# Substitutions in a minibinder against an RNA 2',3'-cyclic phosphodiesterase

The starting design is a three-helix, 63-residue minibinder set against an RNA 2',3'-cyclic phosphodiesterase from Allobaculum.

Target: MLYATVYRLNFKPSGQTELVKLIDTLQKEGVSGHAIPQENLHVTIAFLGECDPDQIPVIEEILQDIPLPALRLKPSGYDRFLSALVLRFEKDPALMDYQAQVVKALKKADLPFDDRPYGPHVTLIRVPRSRQKGDLLKARAEFHDRFGSTLFRLEPMEIESCSLFSSTHSEQSHSMHYASLFTIDPDEKSQNN

Starting binder: MSEETRRRLRRIARLFAEGKISEKEAIYLADDIFYEEFPELMDALGGSAAVTIYFLREILKEE

Predicted complex (target, then binder):
């Protein structure tokens, strides 16, 4: 059974709708690939991997003590990570400080997490690698010439909350299981400001 | 996942664990396989180097 957890930011519905429209535009204009479903559009804060069920309440208690700021993420460009076409966001100081606090708390508690350098982004489309060499390498400058103007039309995207999600695949049942284990809402002081 | 795909992933994972290929090479070889086999899982986790390396290590734990 494959099992992993991720702590990820959830967009408000308006941001989700904007991203779905952006994906549709990109695909209609020739970016072929697998579109990320609306319910999976997110910005990762930390990848935790496998967590013992007994650890989940501990993780929740730790993360509840770290105030989630009111965040509006400004798109900053397109990029490609492996097969993923992504939309990058500006490294807003509040976001970067929050992410650093989360990682610091996980490390202090000796909990699993990925400690690679953090770059906020959302995956839009998976582009098969067999097509990348022909399309992406050839069209990188052309891609930005064709689609760069879409960035100026995108408003900053508001964050609704941050959730610890678990995802599992059972080979015996041939099914995917998906659960939000808990959700942290933005701190009320931040929202009122 | 087919037995053939499992063998492919285990081979990549062993080469990486034995230091015969780099982390970058292991991710390059395995990422699309994980996405082809478990698209919803990988979409939900947000495919990244960390996710792919994590699953390569987990596939070796299965006997």
């Amino acid at each position: 059974m494959l099992y992993a957890t991720v702590y990820r930011l959830n967009f408000k519905p308006s941001g989700q709708t904007e991203l779905v429209k952006l994906i549709d535009t990109l695909q209609k204009e020739g970016v072929s690939g697998h579109a990320i479903p609306q319910e999976n559009l997110h910005v990762t804060i930390a990848f935790l991997g496998e967590c013992d069920p007994d650890q989940i309440p501990v993780i929740e208690e730790i993360l509840q003590d770290i105030p989630l700021p009111a965040l509006r993420l400004k798109p900053s460009g397109y990029d490609r990570f492996l097969s993923a076409l992504v939309l990058r966001f500006e490294k807003d100081p509040a976001l970067m400080d929050y992410q650093a606090q989360v990682v610091k708390a996980l490390k202090k508690a000796d909990l699993p997490f990925d400690d690679r350098p953090y770059g906020p982004h959302v995956t839009l489309i998976r582009v098969p690698r067999s097509r990348q060499k022909g399309d992406l390498l050839k069209a990188r400058a052309e891609f930005h010439d064709r689609f760069g103007s879409t960035l100026f039309r995108l408003e900053p995207m508001e964050i609704e909350s941050c959730s610890l999600f678990s995802s599992t695949h059972s080979e015996q049942s041939h099914s995917m299981h998906y659960a939000s284990l808990f959700t942290i809402d933005p701190d009320e002081k931040s929202q009122n400001n | 996942m087919s037995e053939e795909t499992r063998r492919r992933l285990r081979r990549i994972a062993r080469l990486f664990a034995e230091g015969k290929i780099s982390e970058k090479e292991a991710i390059y070889l395995a990422d699309d396989i994980f996405y082809e086999e478990f698209p919803e899982l990988m979409d939900a986790l947000g495919g990244s180097a960390a996710v792919t390396i994590y699953f390569l290590r987990e596939i070796l734990k299965e006997e």

Helix 2 lies against the target's L82, R126 and R129. The following loop reaches across the target's strands, and helix 3 covers target L2, A4 and F47. All structures and changes in binding are computed predictions, with nothing measured. Each mutant is compared with its parent, the best design so far.

## Y28V

Y28, in helix 2, leans against target R129 and makes a backbone hydrogen bond to it. Valine is predicted to be harmless. The ring contact goes but the bond stays, suggesting the ring is dispensable.

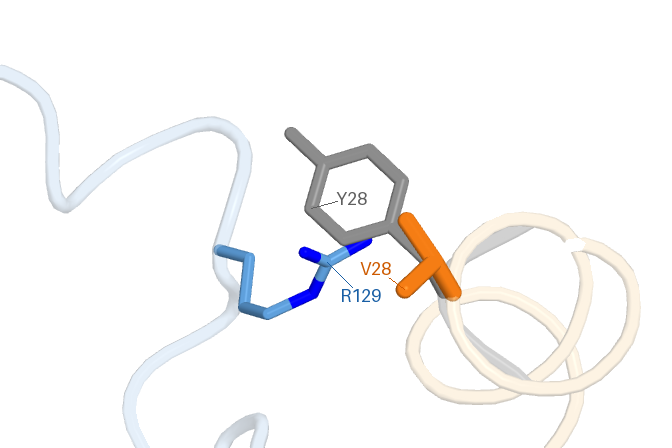
Y28V beside target R129, with the old side chain gray, the new one orange and target residues blue. Throughout, dashed lines are the polar contacts of just the one model drawn; only those that persist from model to model count as bonds in the text.

## E23D

E23, also in helix 2, forms a salt bridge with target R116. With aspartate, the modelled interaction is essentially unchanged. The shorter acid still reaches the arginine.

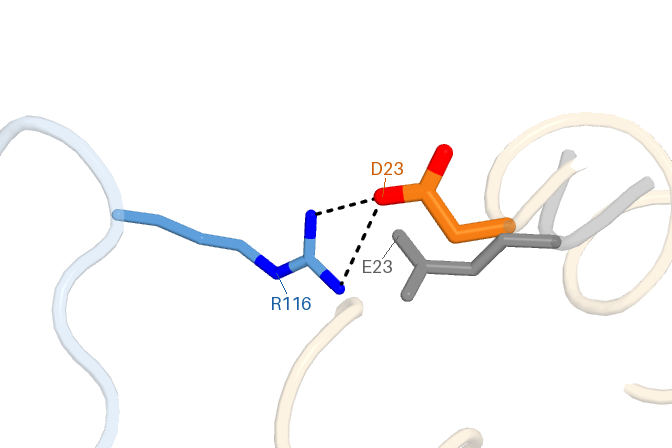
E23D with target R116.

## E23R

This substitution reverses the charge facing target R116. It is predicted to be neutral. R23 sits near that like charge but pairs with target D114, so the patch seems to offer a partner for either sign. The starting design remains the parent.

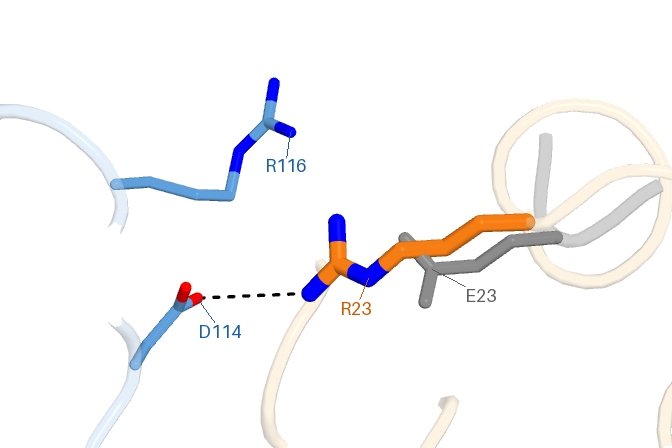
E23R with target D114 and R116.

## E23K, Y35R, A50K and Y54A

E23 pairs with target R116, Y35 meets target R126, and A50 touches target D114. Y54, in helix 3, spans the target's Y3, A4, F47, G49 and E50. The mutant is a far poorer predicted binder and cannot be placed reliably. Losing Y54's broad contact or bringing positive charge toward target arginines could be responsible.

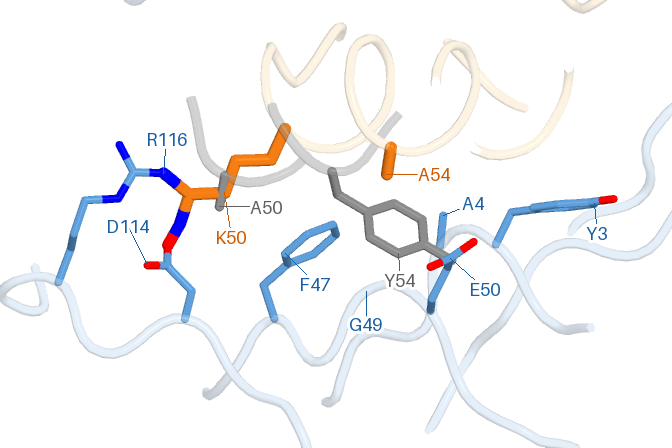
Y54A and A50K with target Y3, A4, F47, G49, E50, D114 and R116.

## I27A, E36D, T52I and E58Q

I27 rests on target L82, E36 and T52 have no consistent contacts, and E58 lies near the like charge of target E50. The modelled interaction gets stronger, and this becomes the parent. D36 forms a salt bridge with target R126, Q58 removes the clash of charges, and A27 and I52 only graze target L82. Better charge matching is a plausible reason, though no substitution is isolated.

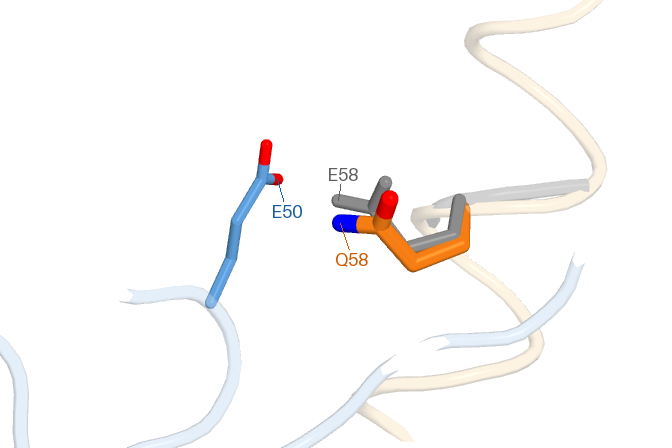
E58Q with target E50.

## D43F, L45N, G46T and F55N

In the loop, D43 hydrogen-bonds to target H34, L45 nestles against target A4, V6 and S167, and G46 skims target H42 and T123. F55, in helix 3, covers target L2 and A4. Together the substitutions are predicted to be very harmful, leaving no dependable binding geometry. Polar groups replacing two hydrophobic contacts may contribute, as may a crowded loop.

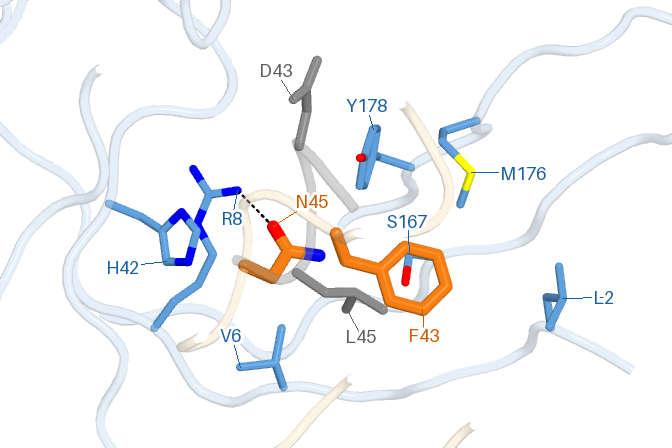
L45N and D43F with target L2, V6, R8, H42, S167, M176 and Y178.

## A49E

A49, in helix 3, just brushes target L82 and R116. Glutamate makes no real difference to predicted binding, and the parent stays. Its contacts are equally faint, so the position appears peripheral.

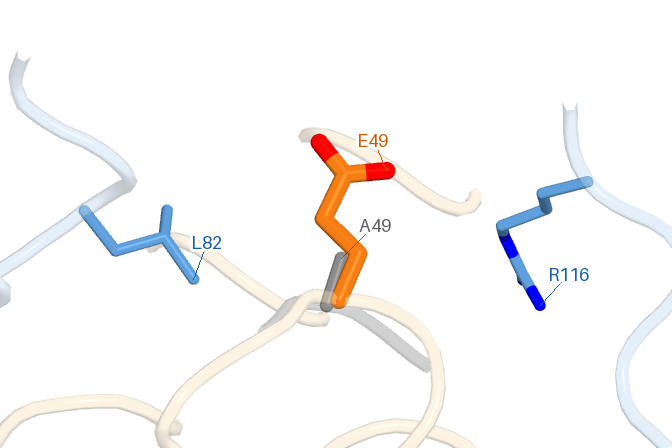
A49E with target L82 and R116.

## E23G, D32A, E40V and L45Y

E23 and D32 form salt bridges with target R116 and R129, E40 touches target M176, and L45 sits against target A4 and V6. The modelled interaction gets much weaker. Y45 hydrogen-bonds to target A4 and S167, and V40 reaches target Y178, but G23 and A32 lose hold of the target. The new contacts may not repay the lost bridges, or tyrosine may fit poorly.

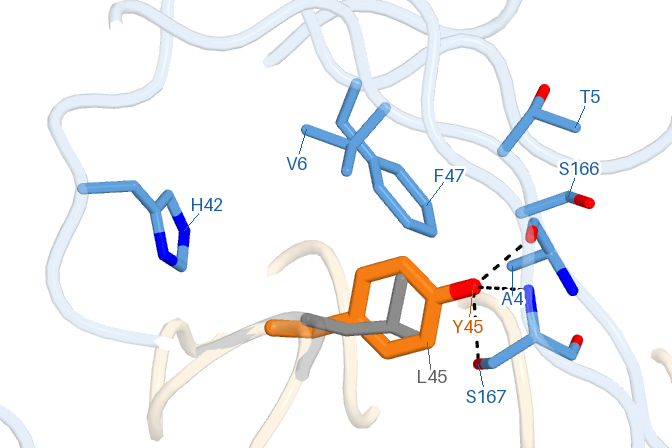
L45Y with target A4, V6, H42, F47 and S167.

## Y28F, L41Y, D43N and Y54H

Y28 meets target R129, L41 touches target L2, S167 and M176, D43 bonds to target H34, and Y54 bonds to the backbone of target Y3 and E50. This is a poorer predicted binder. F28 keeps its contacts, Y41 trades target S167 for H169, N43 loses the H34 bond, and H54 loses the E50 bond and the A4 contact. Any of these losses might matter.

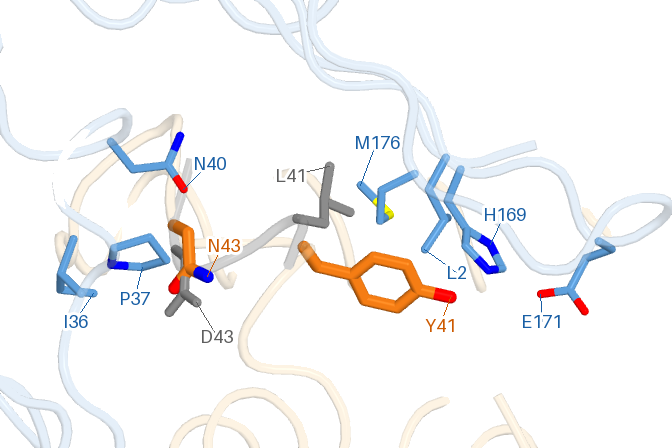
L41Y and D43N with target L2, I36, P37, N40, H169 and M176.

## R6H, L29F, Y54F and F55N

R6, in helix 1, pairs with target E171, and L29 grazes target R129. Y54 and F55 cover the target's first strand. The combination is predicted to be harmful. H6 loses the salt bridge, F29 remains marginal, F54 loses its hydrogen bonds, and N55 retains only target L2. The cost may be spread among these losses.

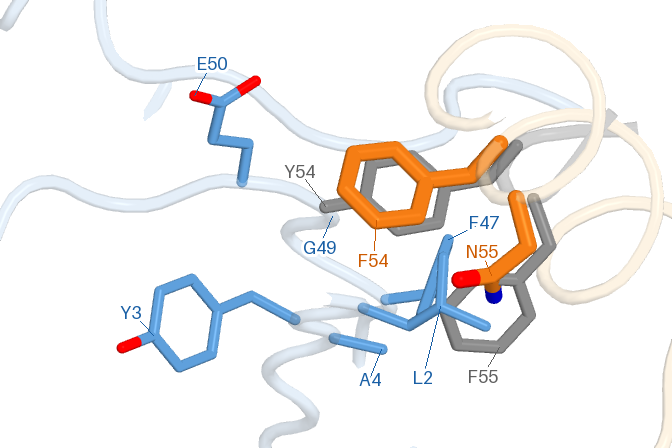
Y54F and F55N with target L2, Y3, A4, F47, G49 and E50.

## M1Y and A50W

The binder's M1 scarcely reaches target E171, while A50 touches target D114. The modelled interaction weakens. Y1 now lies against E171 and W50 adds target F47, so contacts alone do not explain the decline.

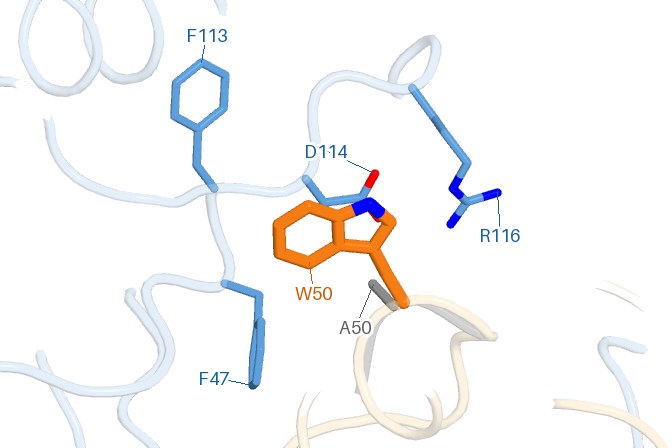
A50W with target F47, F113, D114 and R116.

## L41H and V51L

L41 contacts target L2, S167 and M176, and V51 rests on target F47. The pair makes a poorer predicted binder. L51 keeps its contact, while H41 leaves L2 and hydrogen-bonds to target S167 and H177. Like Y41, it may suit this site less well than leucine, but neither is tested alone.

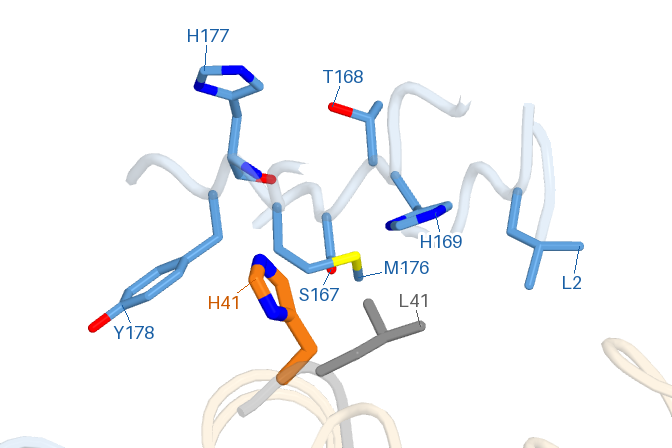
L41H with target L2, S167, M176, H177 and Y178.

## L45K

L45 lies against the target's strands at A4, V6 and S167. Lysine is predicted to be harmful. It keeps those contacts and adds hydrogen bonds to target A4, F165 and S167, which probably cannot pay for burying a charge. Alongside the asparagine and tyrosine mutants, this suggests a preference for a nonpolar side chain.

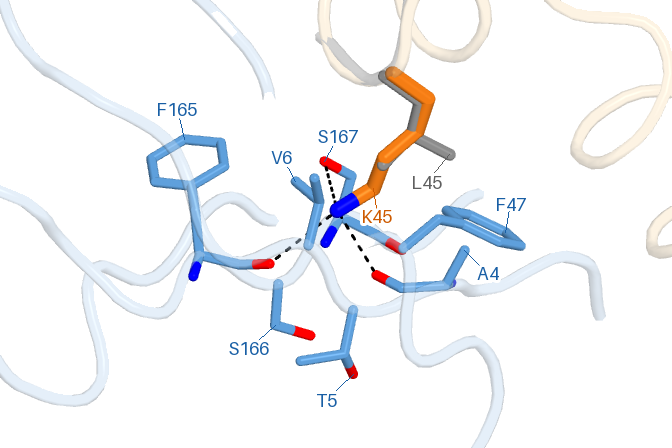
L45K with target A4, V6, F47, F165 and S167.

## Y54H

Y54 bonds to the backbone of target Y3 and E50 and lies across target A4, F47 and G49. Histidine alone gives a better predicted binder, which becomes the parent. H54 keeps the Y3 bond and touches F47, G49 and E50, while binder F55 and Q58 gain contacts with target Y3 and L2, respectively. The smaller ring may let helix 3 settle closer. The earlier decline with Y54H therefore probably involves its companion substitutions.

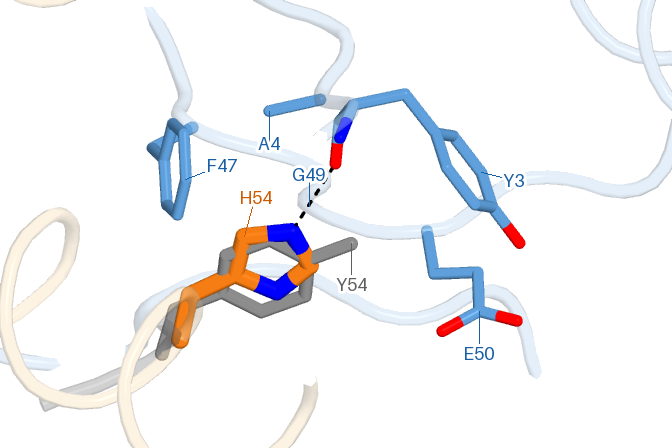
Y54H with target Y3, A4, F47, G49 and E50.

## D31Y and E40M

D31, in helix 2, touches target L82, hydrogen-bonds to target S83 and, in this parent, pairs with target R129. E40 only skirts target M176. Here the modelled interaction gets weaker. M40 meets M176 more fully, but Y31 merely rests against L82 and S83. Losing the aspartate's polar bonds is the likelier cause.

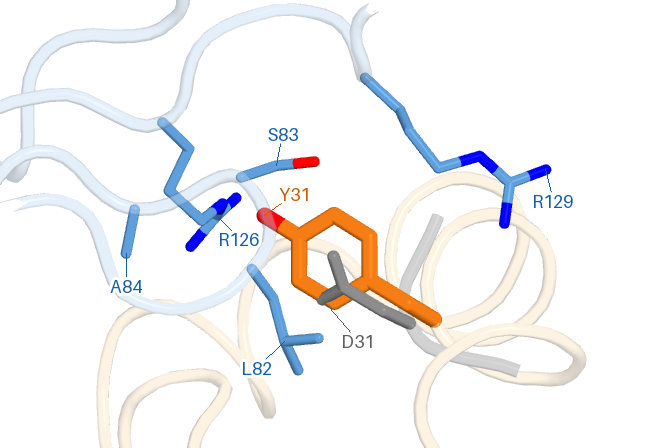
D31Y with target L82, S83, A84, R126 and R129.

## T5A and Y35F

T5, in helix 1, has no lasting target contact, and Y35 lies against target R126. The pair is predicted to be helpful and is carried forward. A5 stays off the interface, while F35 touches target H34 and P128 as well as R126. Removing the hydroxyl may seat the ring better, although alanine could also stabilize helix 1.

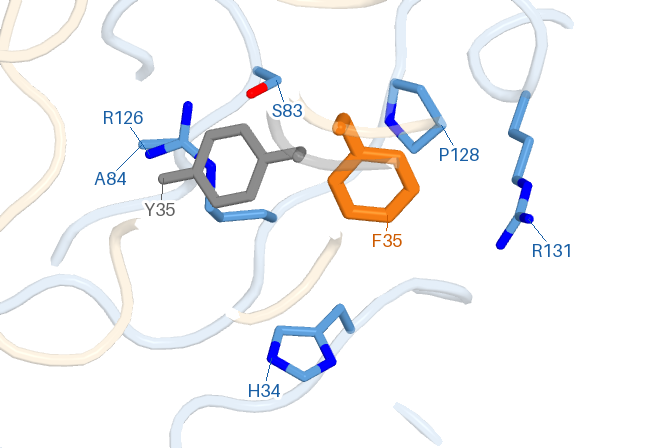
Y35F with target H34, R126 and P128.

## A44I

A44, in the loop, makes backbone hydrogen bonds to target R8 and H42 and touches target F165 and Y178. Isoleucine yields a poorer predicted binder. The H42 bond and F165 contact disappear, as does the bond from binder G47 to target T123. The branched side chain probably nudges the loop out of position.

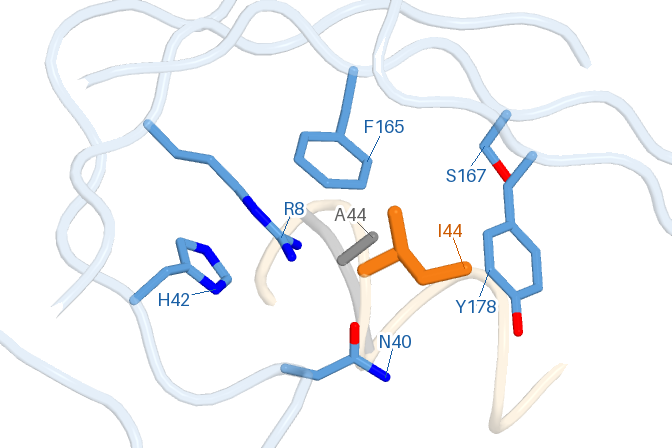
A44I with target R8, H42, F165 and Y178.

## A50K and F55D

A50 touches target D114, and F55 covers target L2, Y3 and A4. The modelled interaction becomes far weaker. K50 extends to target F47 and R116, while D55 loses steady contact altogether. An acid is a poor match for that hydrophobic surface, though lysine beside R116 may share the blame.

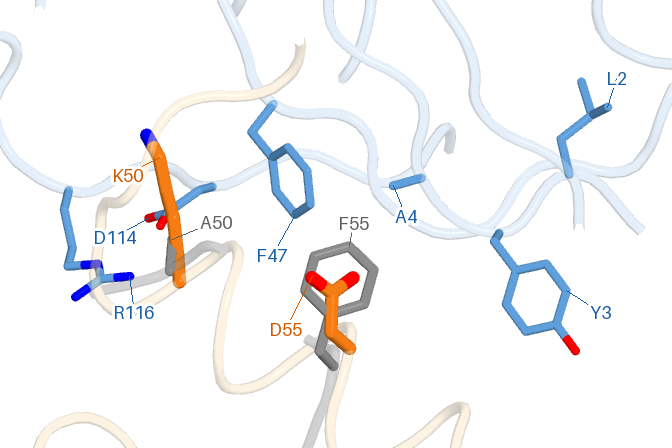
A50K and F55D with target L2, Y3, A4, F47, D114 and R116.

## The final design

The best design carries T5A, I27A, Y35F, E36D, T52I, Y54H and E58Q. It is a far better predicted binder than the start, with a confidently modelled interface.

Final binder: MSEEARRRLRRIARLFAEGKISEKEAAYLADDIFFDEFPELMDALGGSAAVIIHFLRQILKEE

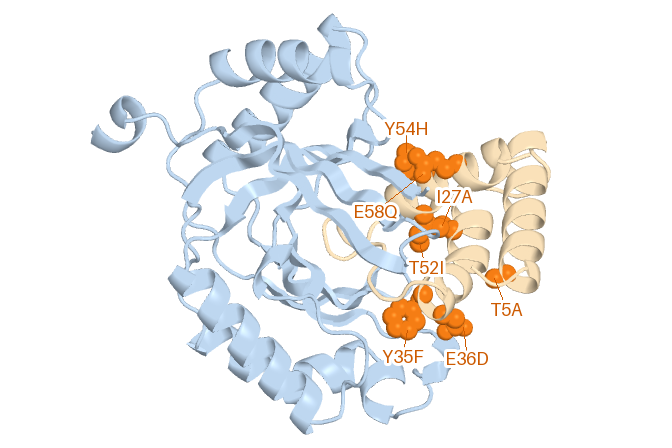
The final complex, with the target pale blue, the binder pale orange and side chains that differ from the start as orange spheres.

## What this target wants

The predictions favor hydrophobic side chains over the target's strands: binder L41 and F55 against target L2, L45 against A4 and V6, and V51 against F47. They favor a small residue at binder position 44, preserving the loop's backbone bonds, and histidine over tyrosine at 54.

Evidence from combined substitutions is less certain. It points to acids at binder 31 and 32 facing target R126 and R129, phenylalanine at 35, aspartate at 43 beside target H34, alanine at 50 and a neutral residue at 58. Binder positions 23, 28 and 49 tolerate the single substitutions tried.

The things to avoid, as modelled, are charge at binder 45, bulk at 44 and, more tentatively, polar residues at 55 or loss of the acids at 31 and 32. Extra contacts alone do not assure stronger predicted binding.